Student: What does the starting design look like, and how does it sit?

The target is a bacterial BrnT family toxin: MIFEWDEEKNELNKSKHGISFEKATEVFDDPDRVEYFDELHSDEEDRWIVIGYAGDILFVVFTERESGNVTRLISARRATAYERREYYGNN

The binder is a nanobody, numbered sequentially along its chain: QVQLVESGGGLVQSGDSLRLSCTASGRISSDAYMGWYRQAPGKRRELVADIDSKGDTAYADSVKGRFTISRDNTKDTVYLQMNSLKPEDTAVYYCNAYDDDTGEDYWGKGTQVTVSS

Predicted structure:
């Protein structure tokens, strides 16, 4: 899996959330991650959400490029308690 | 450093009740969520129930109507009353405390609950 991002957005994300996009890529190695389509924010480009483990349970927004060969990170933050229910829930 | 200590697990028969307790050894944020999770052999850790600082609760579908979570904020303690236990409830039960704002995330070492038929 190939990752990309806007480096200025990565620096902003580190400043705002304390999480680098480099670290956030680790959620895609989590076999228990939950992925879903972000219907509310998928206007000009489809946006996806992954909730997965990378030291903490993270909430990562991404889009896919090159027919799914490239994953572009948009933002990453810690999951809220409600979002953690999706990660730890079986339904 | 905060440590969560669970107690109340054990071996019981189908239909029995157990009450789990979890107490923090240090201060937990007054706004933290507290909850119970469980993990059976070969399975993922799953949410059983949680409760926020205002007393609002959530339950896994598999335990609704049988389990009740409650919280004593004056003692940083959370309880799980487990009624009508079934063999499928057999698992290690973990206490958790989580603060949305700070990202503080504390886990207990777990207590075994085994329900025989």
């Amino acid at each position: 899996m190939i990752f990309e991002w806007d480096e200025e957005k990565n620096e902003l994300n580190k400043s705002k959330h304390g999480i680098s996009f480099e670290k956030a890529t680790e959620v895609f190695d989590d076999p228990d991650r939950v992925e879903y389509f972000d219907e509310l924010h998928s206007d000009e480009e489809d946006r996806w959400i992954v909730i997965g483990y990378a030291g903490d349970i993270l909430f990562v927004v991404f889009t896919e490029r090159e027919s799914g060969n490239v994953t572009r990170l948009i933002s990453a933050r810690r999951a809220t308690a409600y979002e953690r229910r999706e990660y730890y829930g079986n339904n | 450093q905060v440590q969560l200590v669970e107690s109340g697990g054990g071996l019981v028969q189908s239909g029995d009740s157990l009450r789990l307790s979890c107490t923090a050894s240090g201060r937990i944020s007054s706004d933290a969520y507290m909850g119970w999770y469980r993990q059976a052999p070969g399975k993922r850790r799953e949410l059983v129930a949680d409760i926020d600082s205002k007393g609002d609760t959530a339950y896994a579908d598999s335990v609704k109507g049988r389990f009740t979570i409650s919280r004593d904020n004056t003692k940083d303690t959370v309880y799980l009353q487990m009624n009508s236990l079934k063999p499928e409830d057999t698992a290690v039960y973990y206490c958790n405390a989580y603060d949305d704002d700070t990202g503080e995330d504390y886990w207990g070492k777990g207590t075994q609950v085994t329900v025989s038929s």

Tutor: All structures and outcomes here are computed, not measured. The binder sits mainly against a helical stretch of the target. Its CDR loops supply Tyr33, Tyr98 and Asp100 around target Ala81, while its Asp50 and Asp105 form salt bridges with target Arg85 and Arg84, respectively. Its framework covers target Tyr88.

Student: Is it worth changing the binder's tyrosine 33 to glutamate, aspartate 101 to asparagine and threonine 102 to histidine?

Tutor: Probably not; predicted binding falls sharply. Tyr33 rests on target Ala81, whereas the other two only graze target Arg78. The variant has no reliable placement, and no single edit can be blamed.

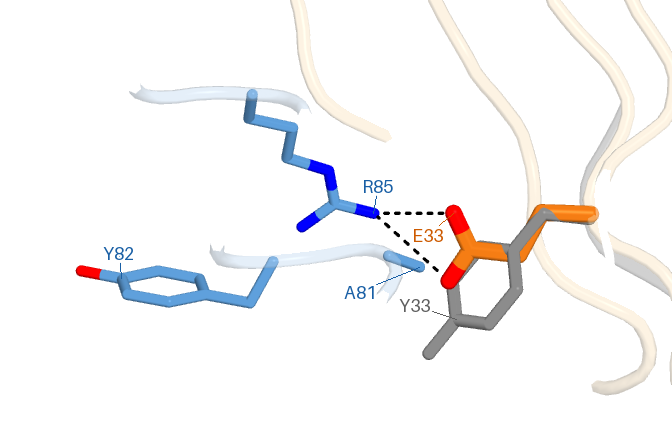
Tyrosine 33 to glutamate near target Ala81, Tyr82 and Arg85, with the old side chain gray, the new orange and target residues blue. Dashes in these pictures mark polar contacts in a single prediction; the text counts only contacts that most of the models share.

Student: Which way would aspartate 105 to tryptophan move binding?

Tutor: Far downward, in the prediction. A bulky neutral ring cannot replace the salt bridge to target Arg84, which may be why no convincing complex emerges.

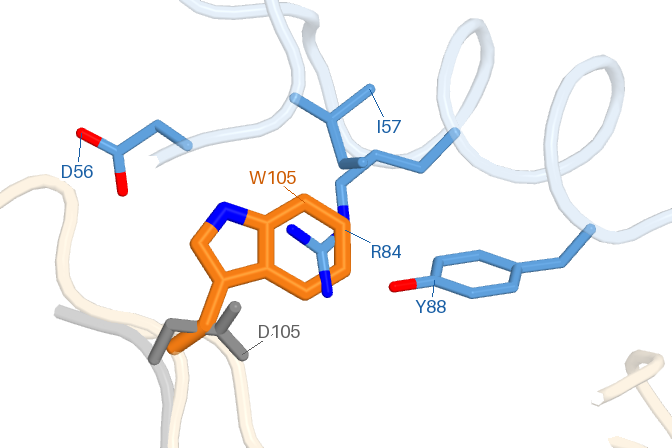
Aspartate 105 to tryptophan, overlaid on the earlier pose near target Arg84 and Tyr88.

Student: True or false: aspartate 100 to isoleucine boosts affinity.

Tutor: False; expected affinity plunges. Asp100 touches target Thr80 and hydrogen-bonds to the Ala81 backbone. Isoleucine's side chain cannot hydrogen-bond, a possible reason its docking is uncertain.

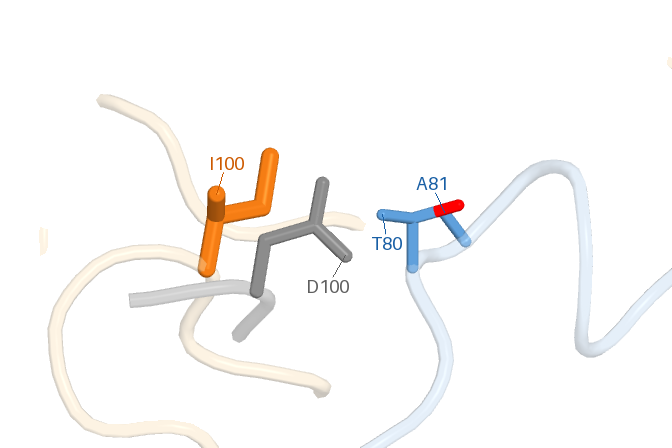
Aspartate 100 to isoleucine beside target Thr80 and Ala81.

Student: Are tyrosine 33 to arginine, tyrosine 98 to leucine and aspartate 100 to glutamate worthwhile together?

Tutor: Probably not; a large loss is predicted. All three original residues touch target Ala81, so that patch may be disrupted, but there is no dependable structure to check.

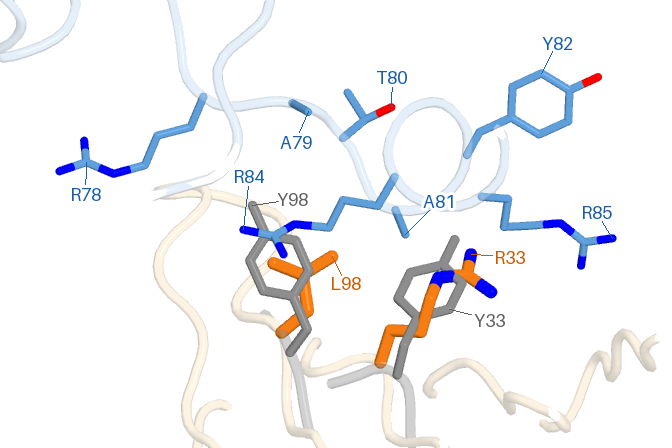
Tyrosine 33 to arginine and tyrosine 98 to leucine around target Thr80, Ala81 and Arg84.

Student: Where does tyrosine 98 to asparagine alone take binding?

Tutor: Upward, as modelled, making this the current lead. Tyrosine hydrogen-bonds to the target's Ala79 backbone and leans on Arg84. The smaller asparagine stays against Thr80 and Ala81 and bonds to the Ala81 backbone instead.

The binder also shifts: its Tyr33 reaches target Tyr82 and its Tyr37 bonds to Arg84, while its framework loses hydrogen bonds to target Tyr87 and Tyr88. A compact amide may let it settle more favorably.

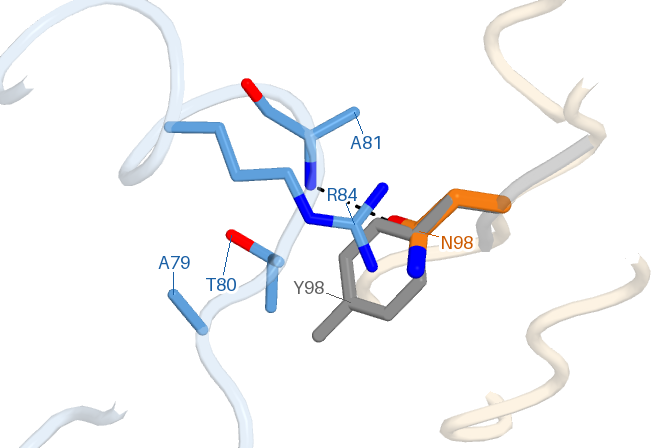
Tyrosine 98 to asparagine near target Ala79, Ala81 and Arg84, with the old binder overlaid on the new pose.

Student: True or false: tyrosine 33 to phenylalanine improves on that.

Tutor: False; predicted affinity stays level. The ring still covers target Ala81 and Tyr82, though it loses Arg85, so the hydroxyl seems dispensable. We keep tyrosine.

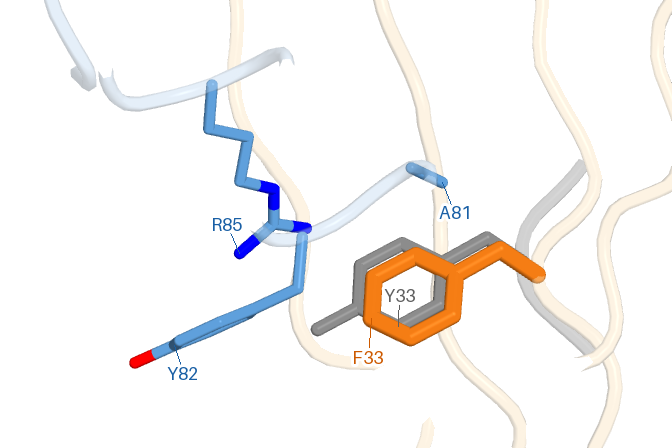
Tyrosine 33 to phenylalanine beside target Ala81, Tyr82 and Arg85.

Student: Would tyrosine 33 to glutamine, aspartate 50 to glutamate and asparagine 98 to serine pay off?

Tutor: Probably not; computed binding drops steeply, without a credible pose. The edits remove a ring, lengthen the acid paired with target Arg85 and shorten the side chain at Ala81. Any could be responsible.

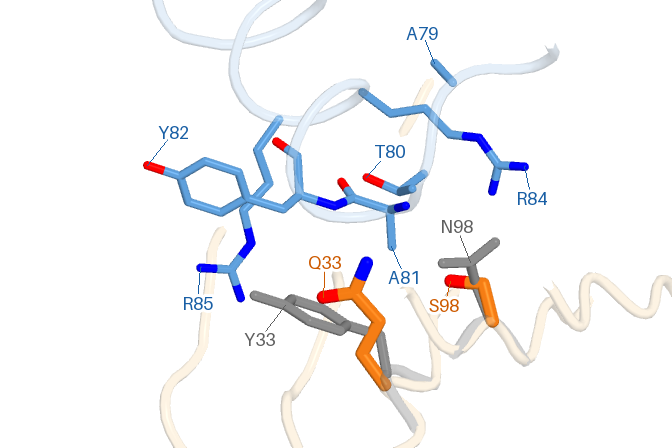
Tyrosine 33 to glutamine and asparagine 98 to serine, overlaid on the earlier pose near target Ala81, Tyr82 and Arg85.

Student: In what direction does aspartate 52 to threonine, in CDR2, push binding?

Tutor: Neither; the prediction stays put. Both residues merely brush target Arg85, and binder Asp100 loses its bond to target Thr80 at no evident cost. Asp52 stays.

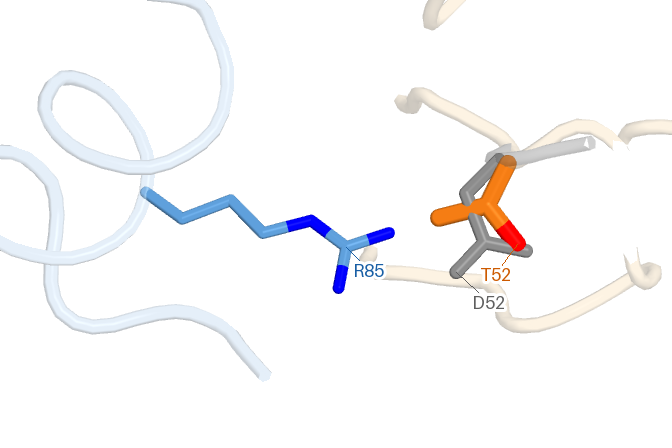
Aspartate 52 to threonine near target Arg85.

Student: True or false: tyrosine 33 to asparagine raises affinity.

Tutor: False; modelled affinity falls a long way, and the placement becomes unreliable. A short amide may be a poor substitute for a ring spanning target Ala81, Tyr82 and Arg85.

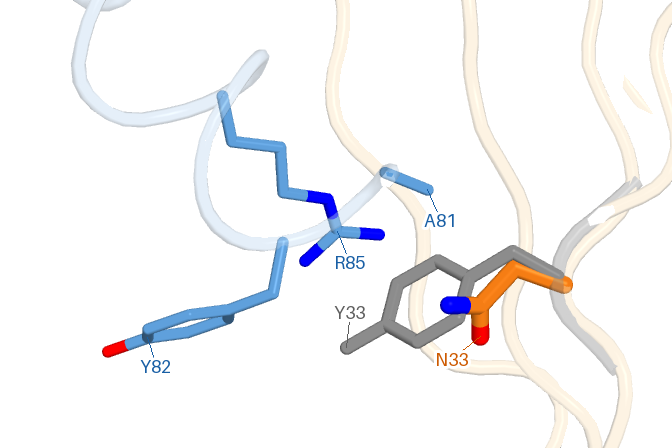
Tyrosine 33 to asparagine, overlaid on the earlier pose by target Ala81, Tyr82 and Arg85.

Student: Is asparagine 98 to arginine worth making?

Tutor: Probably not; binding is predicted to fall. Arginine bonds to the target's Ala79 backbone instead of Ala81 and brings positive charge close to Arg84, where repulsion is plausible. Binder Tyr33 also loses target Tyr82.

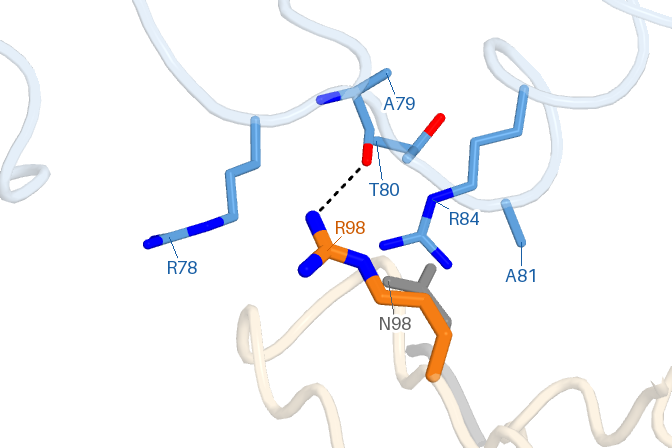
Asparagine 98 to arginine near target Ala79, Ala81 and Arg84.

Student: How would tyrosine 33 to leucine shift binding?

Tutor: Steeply downward, by prediction, with no trustworthy complex. Since phenylalanine is tolerated, hydrophobicity alone seems insufficient against target Ala81 and Tyr82; shape may matter too.

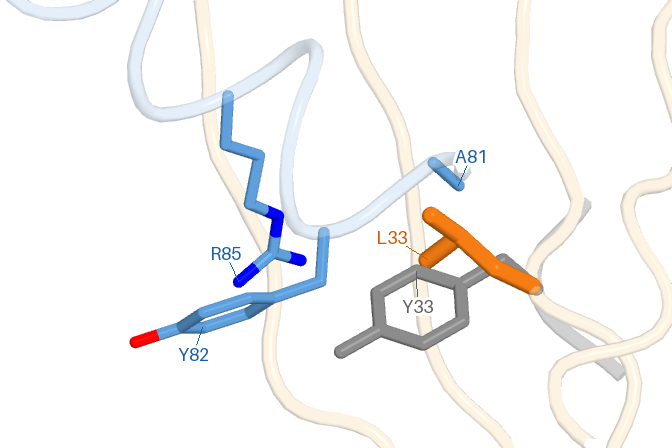
Tyrosine 33 to leucine, overlaid on the earlier pose by target Ala81, Tyr82 and Arg85.

Student: True or false: isoleucine 51 to threonine, asparagine 98 to aspartate and aspartate 100 to tryptophan strengthen binding.

Tutor: False; predicted binding is much weaker, and the pose is unresolved. Ile51 hardly meets the target. Aspartate cannot donate Asn98's hydrogen bond to target Ala81, and tryptophan puts bulk where Asp100 bonds to Thr80, but their effects cannot be separated.

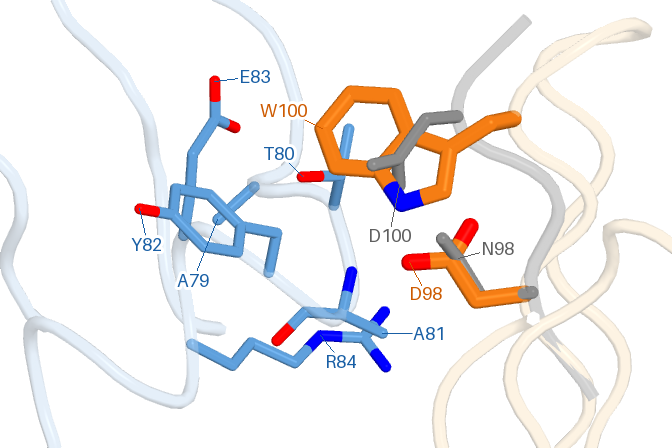
Asparagine 98 to aspartate and aspartate 100 to tryptophan, overlaid on the earlier pose near target Thr80, Ala81 and Tyr82.

Student: What about alanine 58 to phenylalanine in CDR2? Worth it?

Tutor: Probably, yes. A gain is predicted, and this becomes the current lead. Alanine touches only target Arg85, whereas the ring also reaches Gly89. Glycine leaves the backbone exposed, and covering it apparently outweighs a lost salt bridge between binder Asp56 and Arg85.

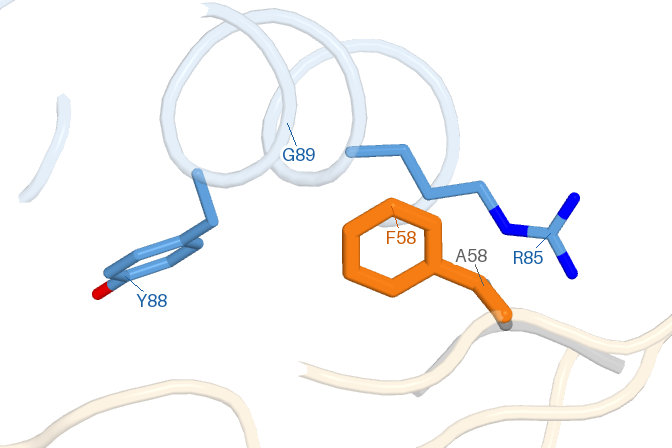
Alanine 58 to phenylalanine near target Arg85, Tyr88 and Gly89.

Student: Which way does aspartate 100 to glutamate move things?

Tutor: Predicted binding holds steady, so the edit is not kept. The longer acid gives up the hydrogen bond to target Thr80 and just skims Tyr82, suggesting that bond matters little here.

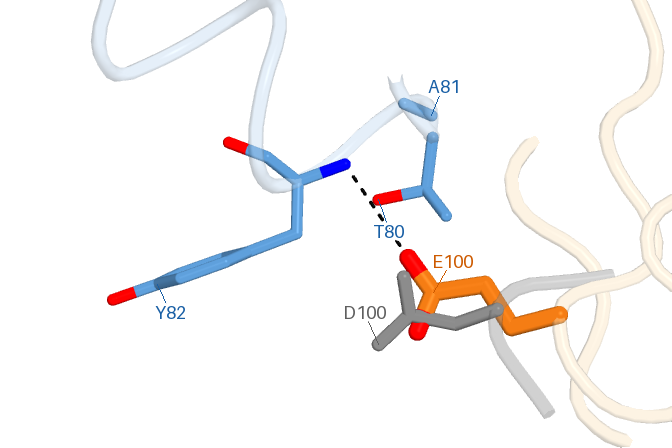
Aspartate 100 to glutamate near target Thr80 and Tyr82.

Student: True or false: asparagine 98 to leucine increases affinity.

Tutor: False; computed affinity goes down. Leucine lies against target Ala81 and Arg84 but cannot make asparagine's hydrogen bond, and binder Tyr33 loses target Tyr82 and Arg85. Binder Asp100 takes over bonding to Ala81, apparently without making up the difference.

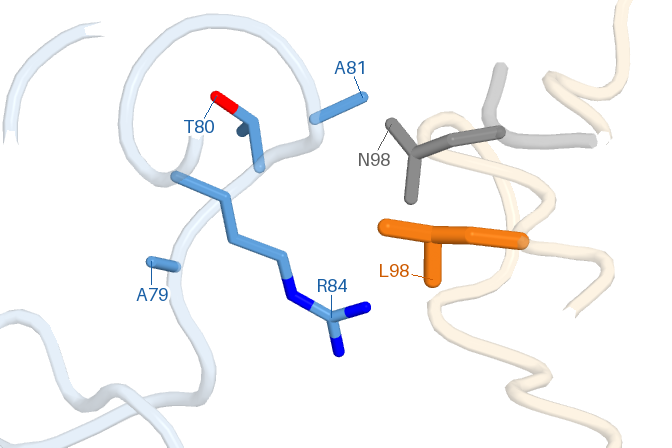
Asparagine 98 to leucine near target Thr80, Ala81 and Arg84.

Student: Are tyrosine 33 to threonine, threonine 57 to leucine and aspartate 100 to lysine worth combining?

Tutor: Probably, yes. Binding is expected to rise, and all three enter the current lead. Thr33 retains only target Ala81, Lys100 lies against Tyr82 instead of bonding to Thr80, and position 57 remains peripheral.

Binder Asp52 now hydrogen-bonds to target Tyr82, and Asp56 regains its salt bridge with Arg85. Removing the ring may open room around Tyr82, although this trial cannot credit any one edit.

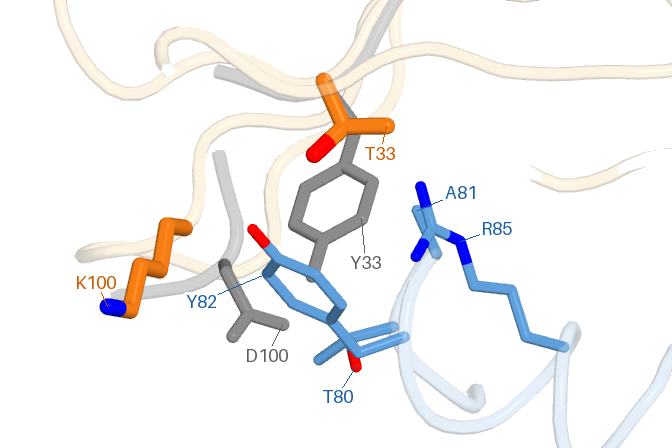
Tyrosine 33 to threonine and aspartate 100 to lysine around target Ala81, Tyr82 and Arg85.

Student: Where does reverting leucine 57 to threonine send binding?

Tutor: Nowhere much, in the prediction. Either residue scarcely touches target Arg85, so the preceding gain probably comes from position 33, position 100 or both. The current lead keeps leucine.

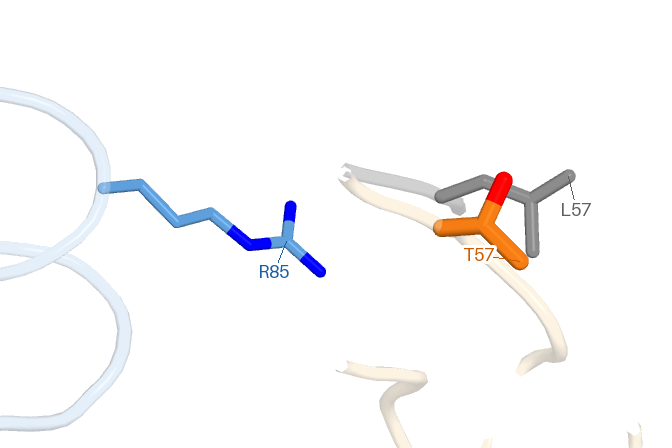
Leucine 57 to threonine near target Arg85.

Student: True or false: asparagine 96 to lysine, in CDR3, boosts affinity.

Tutor: False; a large drop is predicted, with no reliable docking. Asn96 hydrogen-bonds to target Arg84. Lysine cannot accept that bond and would probably repel the arginine.

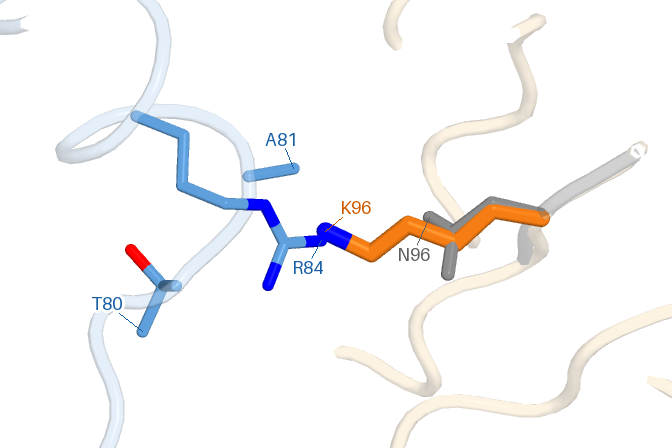
Asparagine 96 to lysine, overlaid on the earlier pose near target Arg84.

Student: So which design comes out best?

Tutor: The one carrying Thr33, Leu57, Phe58, Asn98 and Lys100. It is predicted to bind far better than the start, with moderate confidence in its interface.

Its sequence is: QVQLVESGGGLVQSGDSLRLSCTASGRISSDATMGWYRQAPGKRRELVADIDSKGDLFYADSVKGRFTISRDNTKDTVYLQMNSLKPEDTAVYYCNANDKDTGEDYWGKGTQVTVSS

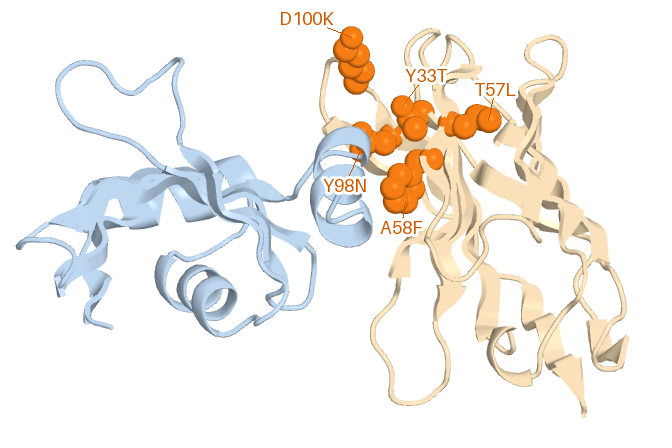
The final complex, target pale blue and binder pale orange, with side chains that differ from the start as orange spheres.

Student: What does this target want from a binder?

Tutor: The predictions favor acidic or hydrogen-bonding partners for its arginines: binder Asp105, Asn96 and Tyr37 for Arg84, and Asp50 and Asp56 for Arg85. They also favor a small amide at binder position 98 for the Ala81 backbone, an aromatic ring at 58 over Arg85 and Gly89, and framework residues such as Leu47 covering Tyr88.

Binder position 33 depends on context. Tyrosine or phenylalanine serves, and so does threonine alongside Lys100, with Asp52 engaging target Tyr82. Position 57 seems to matter little.

The predictions argue against positive charge at 96 or 98, near target Arg84, and against tryptophan at 105, leucine at 98, and lone edits to leucine or asparagine at 33 or isoleucine at 100.